A binder for the phage tail assembly chaperone of Pseudomonas lundensis faced a mixed surface. Nonpolar side chains on the target's strands, helices and loops lay among charged ones, so the problem was to bury the former without stripping water from charges that had no partner.

The target sequence was: MANKYAVFGQDRVRICQLHEGLHKIPESAVLISESLFMRMTQETDGVWMLNEDKTITKHPAVESVPDLSAQGRQWRDTEIENIKWLRERHRDEGDLGIEHALSTVQFNDLLSYLQALRDWPLSSQFPSISSRPTVPDWLADVNKLEGSAP

The starting minibinder, 83 residues long, was: MFSEEEEEIIRRAELLERFNRKIFARFYEQLEKRLEKEGLSEEEVFEEFKEFLKSLPLSPEIREVMEEEFRYYLRRMFRERNQ

The predicted pose of the binder on its target:
Amino acid sequence: MANKYAVFGQDRVRICQLHEGLHKIPESAVLISESLFMRMTQETDGVWMLNEDKTITKHPAVESVPDLSAQGRQWRDTEIENIKWLRERHRDEGDLGIEHALSTVQFNDLLSYLQALRDWPLSSQFPSISSRPTVPDWLADVNKLEGSAP
Amino acid sequence: MFSEEEEEIIRRAELLERFNRKIFARFYEQLEKRLEKEGLSEEEVFEEFKEFLKSLPLSPEIREVMEEEFRYYLRRMFRERNQ
């Protein structure tokens, strides 16, 4: 049987599972039993957490300890999806030879913000809300997001 | 604290988990109606799942893992039904 593993974030919440036959296994991965691997695969109605004593326990999703890493990645993906149309529009305007709605400075801000969003999970402070990339002021108004101050 | 390589491993694993869940759900929905009308054995269901997987463009490694996970599910499901 190939060994099975799970990866947990700094908030101790499950991120993913790894199968030795499919994935390269990072040093941070935790070896788990076959039965636990299958339970975690099939029981998605709760939050799986790594405890200080290295046991793994399931917590109720509602009013439980939140899966902060998953929430952070979901927020990041949603943020990218909400604003990437501005990048596509800018490219289309350039291809058609028409005046850009965004200034060159604004477009560079957008690209920098998108890159910061993609890189945020690599940060040592991920998934802390205070470590989320700061949205440019002008962009918060366009995508109708409430301002996200650090 | 994940390196760029570790983040790539994690991202690929997360995508595969989402994909596998969708495949499971599709197959189970199709099978559920037949299980209500026909007495299918664990072996018959497993063989149908293997044939279903052959219709998908999967690598041999991924197919083997999906079969392993499904077999575990079936043993548990049929054990509970036969008790």

All structures and binding effects described here were computed, and none was measured. Each mutant was made from the working design, the best design up to that point, and compared with it.

## Mutant 1: two leucines

The E6→L/A13→L mutant was predicted to lose much of its affinity. In helix 1, E6 had rested against target P26 and A13 against target C16. No reliable binding geometry emerged after the swaps. Leucine may have been too bulky for alanine's space, although either swap could have been responsible.

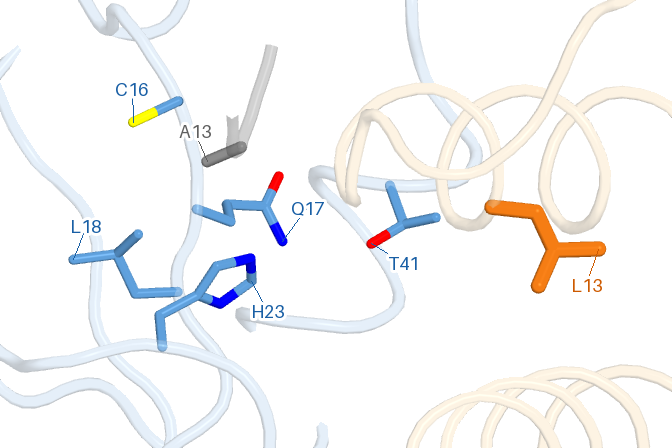
A13→L is overlaid on the earlier pose near target C16, Q17 and L18, with the old side chain gray, the new one orange and target residues blue. Dashes in these pictures mark polar contacts in a single prediction; the description keeps to bonds found in a majority of the models.

## Mutant 2: helices 1 and 3

Relative to the working design, E5→W/I10→A/E68→Q/E69→I greatly weakened the predicted association. The swaps removed E5's salt bridge to target K24, shortened the side chain covering target V7 and C16, and replaced the glutamates beside target E34 and M38. The binder could not be placed with confidence, leaving each swap's share unknown.

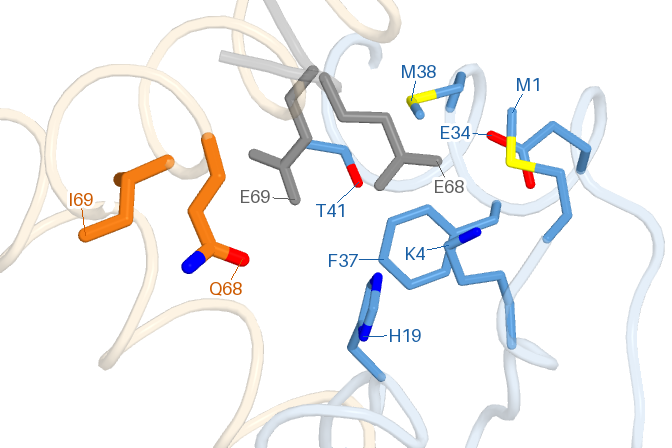
E69→I and E68→Q are overlaid on the earlier pose near target E34, F37 and M38.

## Mutant 3: shorter acids, larger neighbors

Owing to E4→D/E61→D/V65→M/E68→Y, the modelled complex weakened. Positions 4 and 61 made little or no contact in either form. Y68 replaced a like-charge pairing with a hydrogen bond to target E34 and also lay against target M38. However, M65 reached only target L22, whereas valine had also met target H19, a loss that may have outweighed the new contacts.

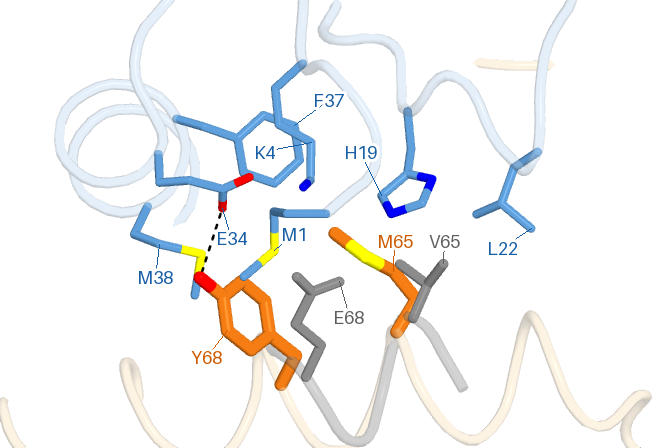
E68→Y and V65→M are shown with target H19, L22, E34 and M38.

## Mutant 4: positions 17 and 69

With E17→D/E69→I introduced, predicted affinity fell. E17 had formed a salt bridge with target R14, leaned on target C16 and hydrogen-bonded to the backbone of target Q17. Aspartate, one methylene shorter, kept none of these, and the binder shifted. Since I69 still found nonpolar partners in target F37 and M38, lost reach at position 17 was the likelier cause.

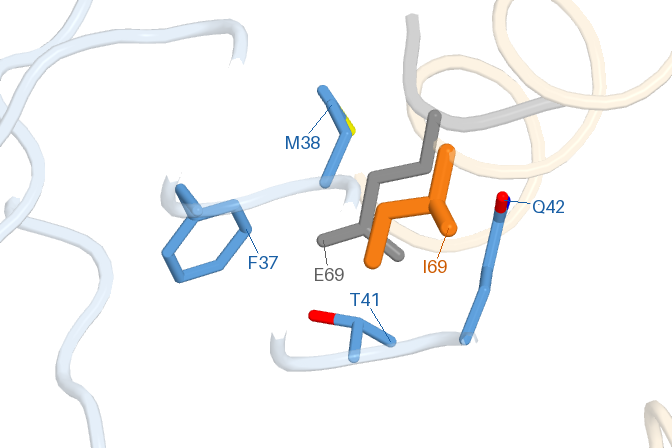
E69→I is shown with target F37, M38, T41 and Q42.

## Mutant 5: the N-terminal loop

M1→H/F2→V was a predicted loss for binding. M1 had only grazed target Q10, but the F2 ring had covered target V7 and I15. Neither replacement held a contact, and binder I9 lost touch with target P26. Valine was probably too small to span the two strand residues.

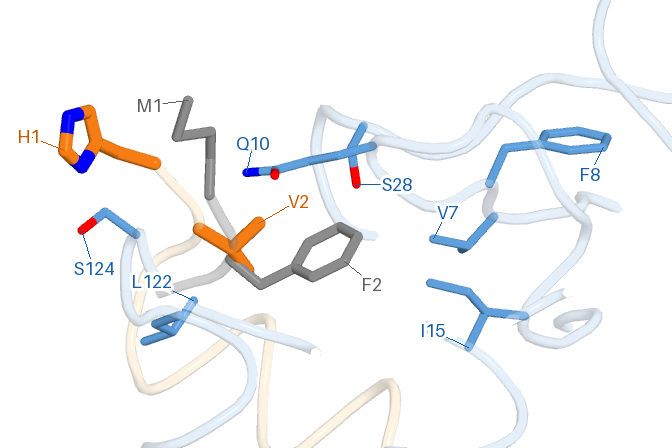
F2→V and M1→H are shown with target V7, Q10 and I15.

## Mutant 6: positions 4 and 68

Predicted affinity for the E4→M/E68→N mutant went down sharply, and no dependable pose remained. E4 had made no lasting contact, while E68 had sat near the like charge of target E34. Removing that repulsion might have been expected to help, so the contacts did not explain the result.

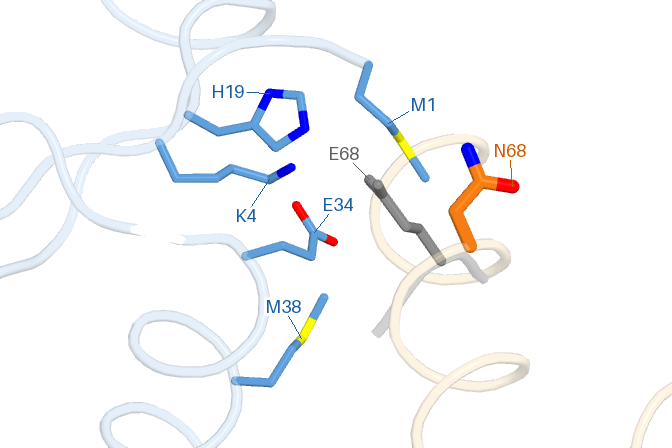
E68→N is overlaid on the earlier pose near target K4, E34 and M38.

## Mutant 7: fewer charges and hydroxyls

The E7→M/E69→Q/Y72→F/Y73→F mutant roughly kept its predicted affinity. Unlike E7, M7 reached target D119 and L122, and binder R11 gained a salt bridge to that aspartate. In helix 3, Q69 and F72 retained target M38 and added neighboring contacts, while F73 stayed on target Q42. Binder R18, however, approached the like charge of target R76. The added contacts brought no clear advantage, and the starting sequence remained the working design.

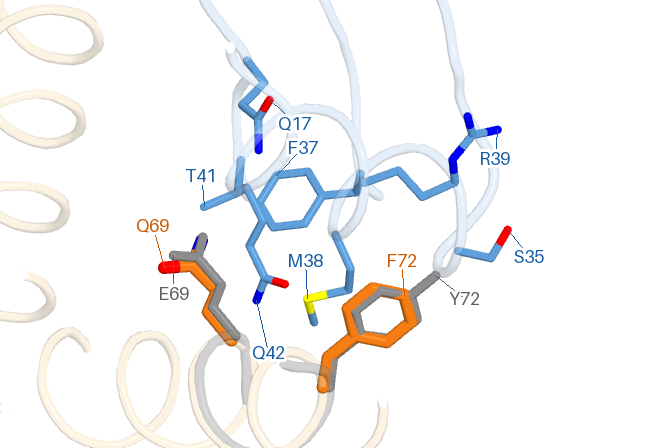
E69→Q and Y72→F are shown near target F37, M38, R39 and Q42, with the old binder overlaid on the new pose.

## Mutant 8: positions 10 and 69

Relative to the working design, I10→R/E69→A severely weakened the computed association. Arginine put a charge where isoleucine had covered target V7 and C16, and alanine removed most of the side chain that had met target M38. Either could have spoiled nonpolar packing, but there was no trustworthy pose to inspect.

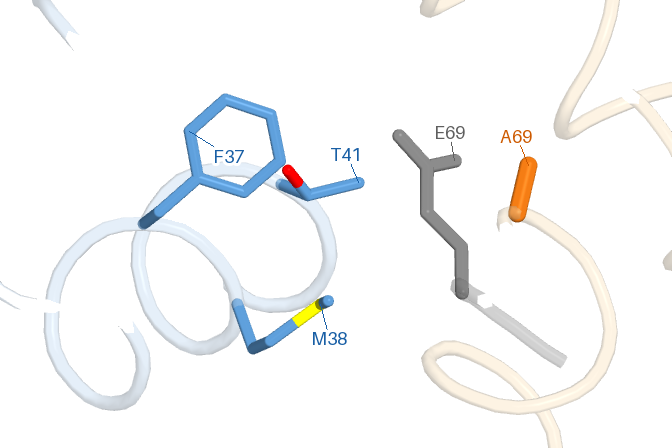
E69→A is overlaid on the earlier pose near target F37, M38 and T41.

## Mutant 9: two glutamates of helix 3

Owing to E61→Q/E68→R, the modelled complex weakened greatly and lost its defined geometry. E61 had merely brushed target G21 and L22. Arginine at 68 could in principle have paired with target E34, so simple charge matching failed to anticipate this outcome.

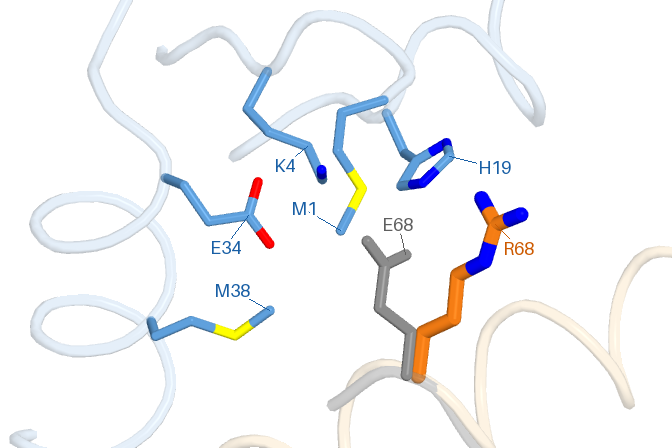
E68→R is overlaid on the earlier pose near target K4, H19 and E34.

## Mutant 10: the same pair again

With E61→R/E68→I introduced, predicted affinity fell steeply. The swaps put a positive charge near target L22 and a nonpolar group near target E34, and the binder's placement became uncertain. As in mutant 9, helix 3 lost two acids and gained a base, a change in charge that may have mattered.

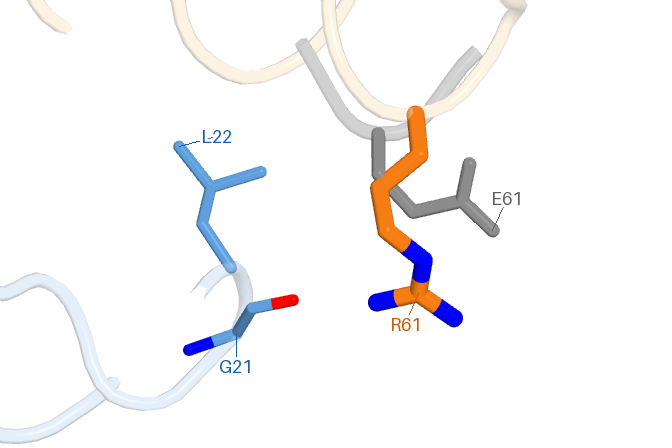
E61→R is overlaid on the earlier pose beside target G21 and L22.

## Mutant 11: positions 1 and 7

M1→S/E7→M was a predicted gain for binding. S1 only skimmed target Q10 and S124, but M7 settled against target L122, where glutamate had made no steady contact. Binder I10 joined it there, and R11 formed a salt bridge with target D119. This extension onto a target helix apparently outweighed the approach of binder R18 to the like charge of target R118. Both swaps were carried into the working design.

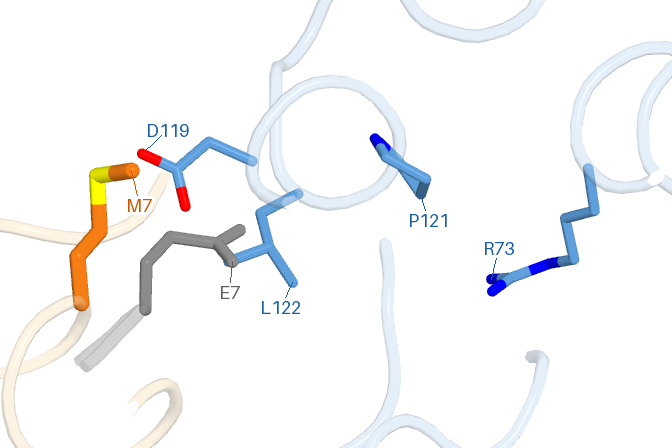
E7→M is shown with target D119, P121 and L122.

## Mutant 12: a reversion and three other swaps

Predicted affinity for the M7→E/R21→H/Y73→H/R76→K mutant went far down. E7 still touched target L122, but I10 no longer did, and R11's bridge to target D119 disappeared. K76 also failed to keep arginine's salt bridge with target E43. These losses plausibly dominated, even though H21 removed a like-charge pairing with target R14 and H73 lay against target Q42.

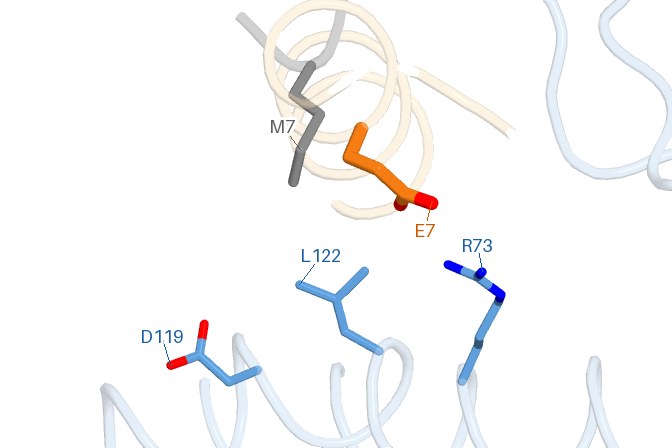
M7→E is shown with target R73, D119 and L122.

## Mutant 13: redistributed charges

The R12→I/R18→G/E69→K/R76→E mutant lost much of its computed affinity. R12 had hydrogen-bonded to target L22 and H23, E69 had engaged target M38 and Q42, and R76 had paired with target E43. The binder moved, and none of the four new residues held a contact. The charge reversals may have disrupted pairing, and glycine may have loosened helix 1.

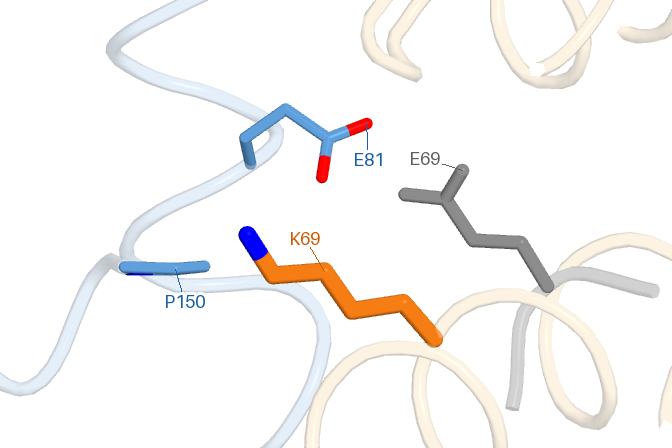
E69→K is shown with target E81 and P150, with the old binder overlaid on the new pose.

## Mutant 14: conserved charges

Relative to the working design, E5→D/R76→K greatly weakened the predicted association. D5 lost the salt bridge to target K24, and K76 scarcely reached target E43. Both charges were preserved, which suggested that these bridges also depended on glutamate's length and arginine's broad guanidinium group.

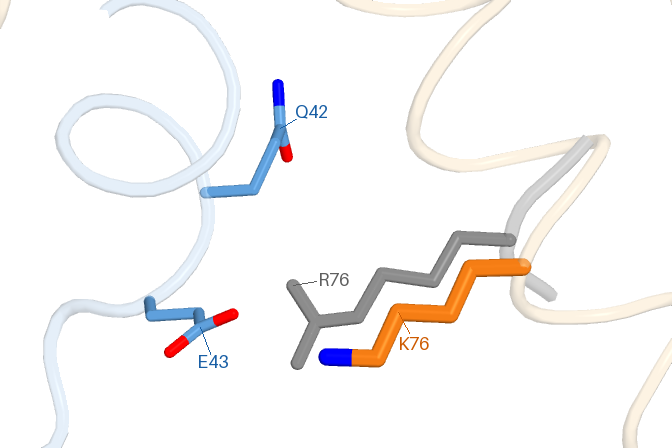
R76→K is shown with target Q42 and E43.

## Mutant 15: positions 9 and 37

Owing to I9→V/K37→R, the modelled complex became much weaker. Position 37 made no steady contact in either form. I9 had fitted against target L18, K24 and P26, whereas valine, one carbon smaller, kept only K24. Binder F2 also lost target I15. Poorer packing here was the likely cause, despite some new contacts elsewhere.

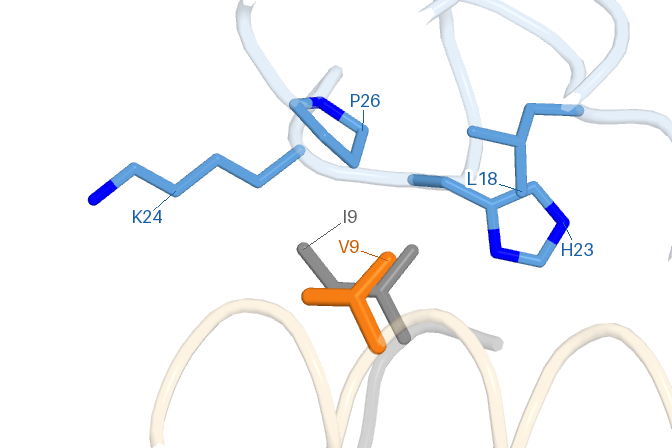
I9→V is shown with target L18, K24 and P26.

## Mutant 16: three arginines and an alanine

With R11→K/A13→D/R21→K/R76→Y introduced, predicted affinity dropped sharply, and no credible pose was found. The swaps altered the partners of target D119 and E43, kept a positive charge near target R14, and placed an acid where alanine had met target C16. Burying that acid could have been costly, but its effect was not isolated.

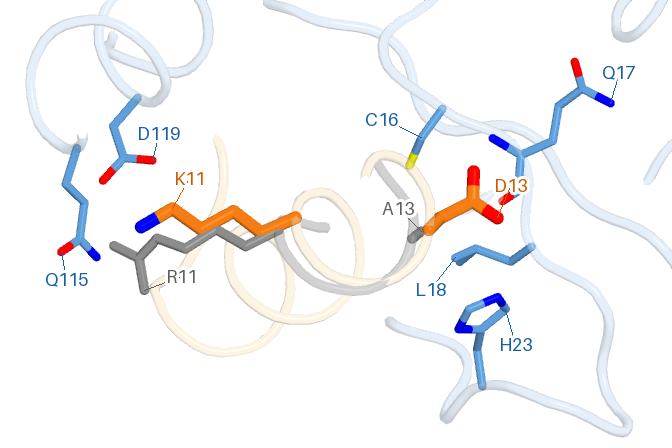
A13→D and R11→K are overlaid on the earlier pose near target C16, L18 and D119.

## Mutant 17: three aromatics and an amide

N20→L/F24→R/F70→M/Y73→F was a computed gain for binding. F73 rested on target Q42, which tyrosine had only grazed. R24 newly brushed target T41, while positions 20 and 70 remained without steady contacts. Binder F2 and E6 gained contacts with target S28, and R18 left target R118, although I9 lost target L18 and Y72 lost target Q42. No single swap could be credited, and all four were kept.

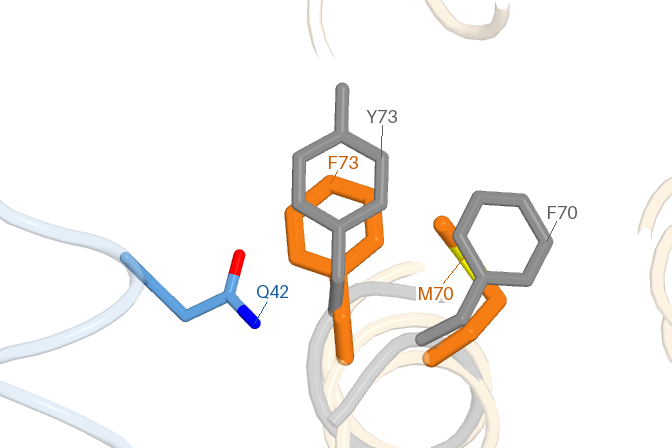
Y73→F and F70→M are shown with target Q42.

## What the target favored

Mutant 17 was the best design overall, with a confidently modelled interface and far better predicted binding than the start. It carried M1→S/E7→M/N20→L/F24→R/F70→M/Y73→F.

Its sequence was: SFSEEEMEIIRRAELLERFLRKIRARFYEQLEKRLEKEGLSEEEVFEEFKEFLKSLPLSPEIREVMEEEMRYFLRRMFRERNQ

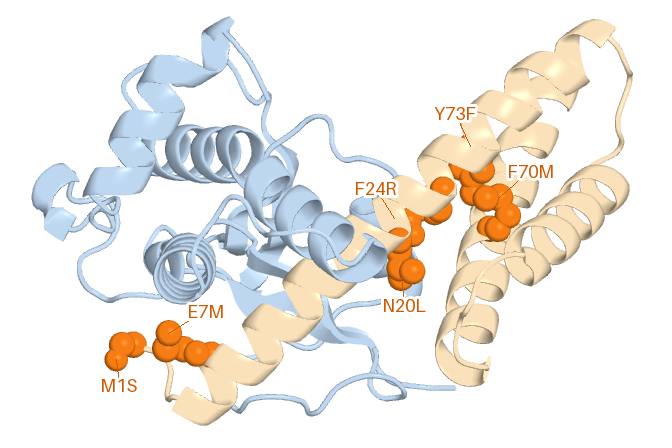
The final complex is shown with the target pale blue, the binder pale orange and the side chains that differ from the start as orange spheres.

The predictions favored a nonpolar face along the binder's N-terminus and helix 1: a large ring at 2 against target V7 and I15, isoleucine at 9 against target K24 and P26, and isoleucine at 10 with a small residue at 13 against target C16. Methionine at 7 extended this face to target L122. On helix 3, they favored V65 against target H19 and L22, E69 and Y72 against target M38, and phenylalanine at 73 against target Q42.

Around this packing, the predictions favored long charged side chains, with binder E5, R11 and E17 paired to target K24, D119 and R14, respectively. They also favored retaining arginine at 76, although its bridge to target E43 was not among the final contacts, and glutamate at 68, despite its acidic neighbor. Because swaps always came in groups, these assignments remained inferences. The changes to avoid, by the same predictions, were shortening salt-bridge partners, trimming nonpolar contacts, adding bulk or charge against target C16, and removing an apparent repulsion on charge logic alone.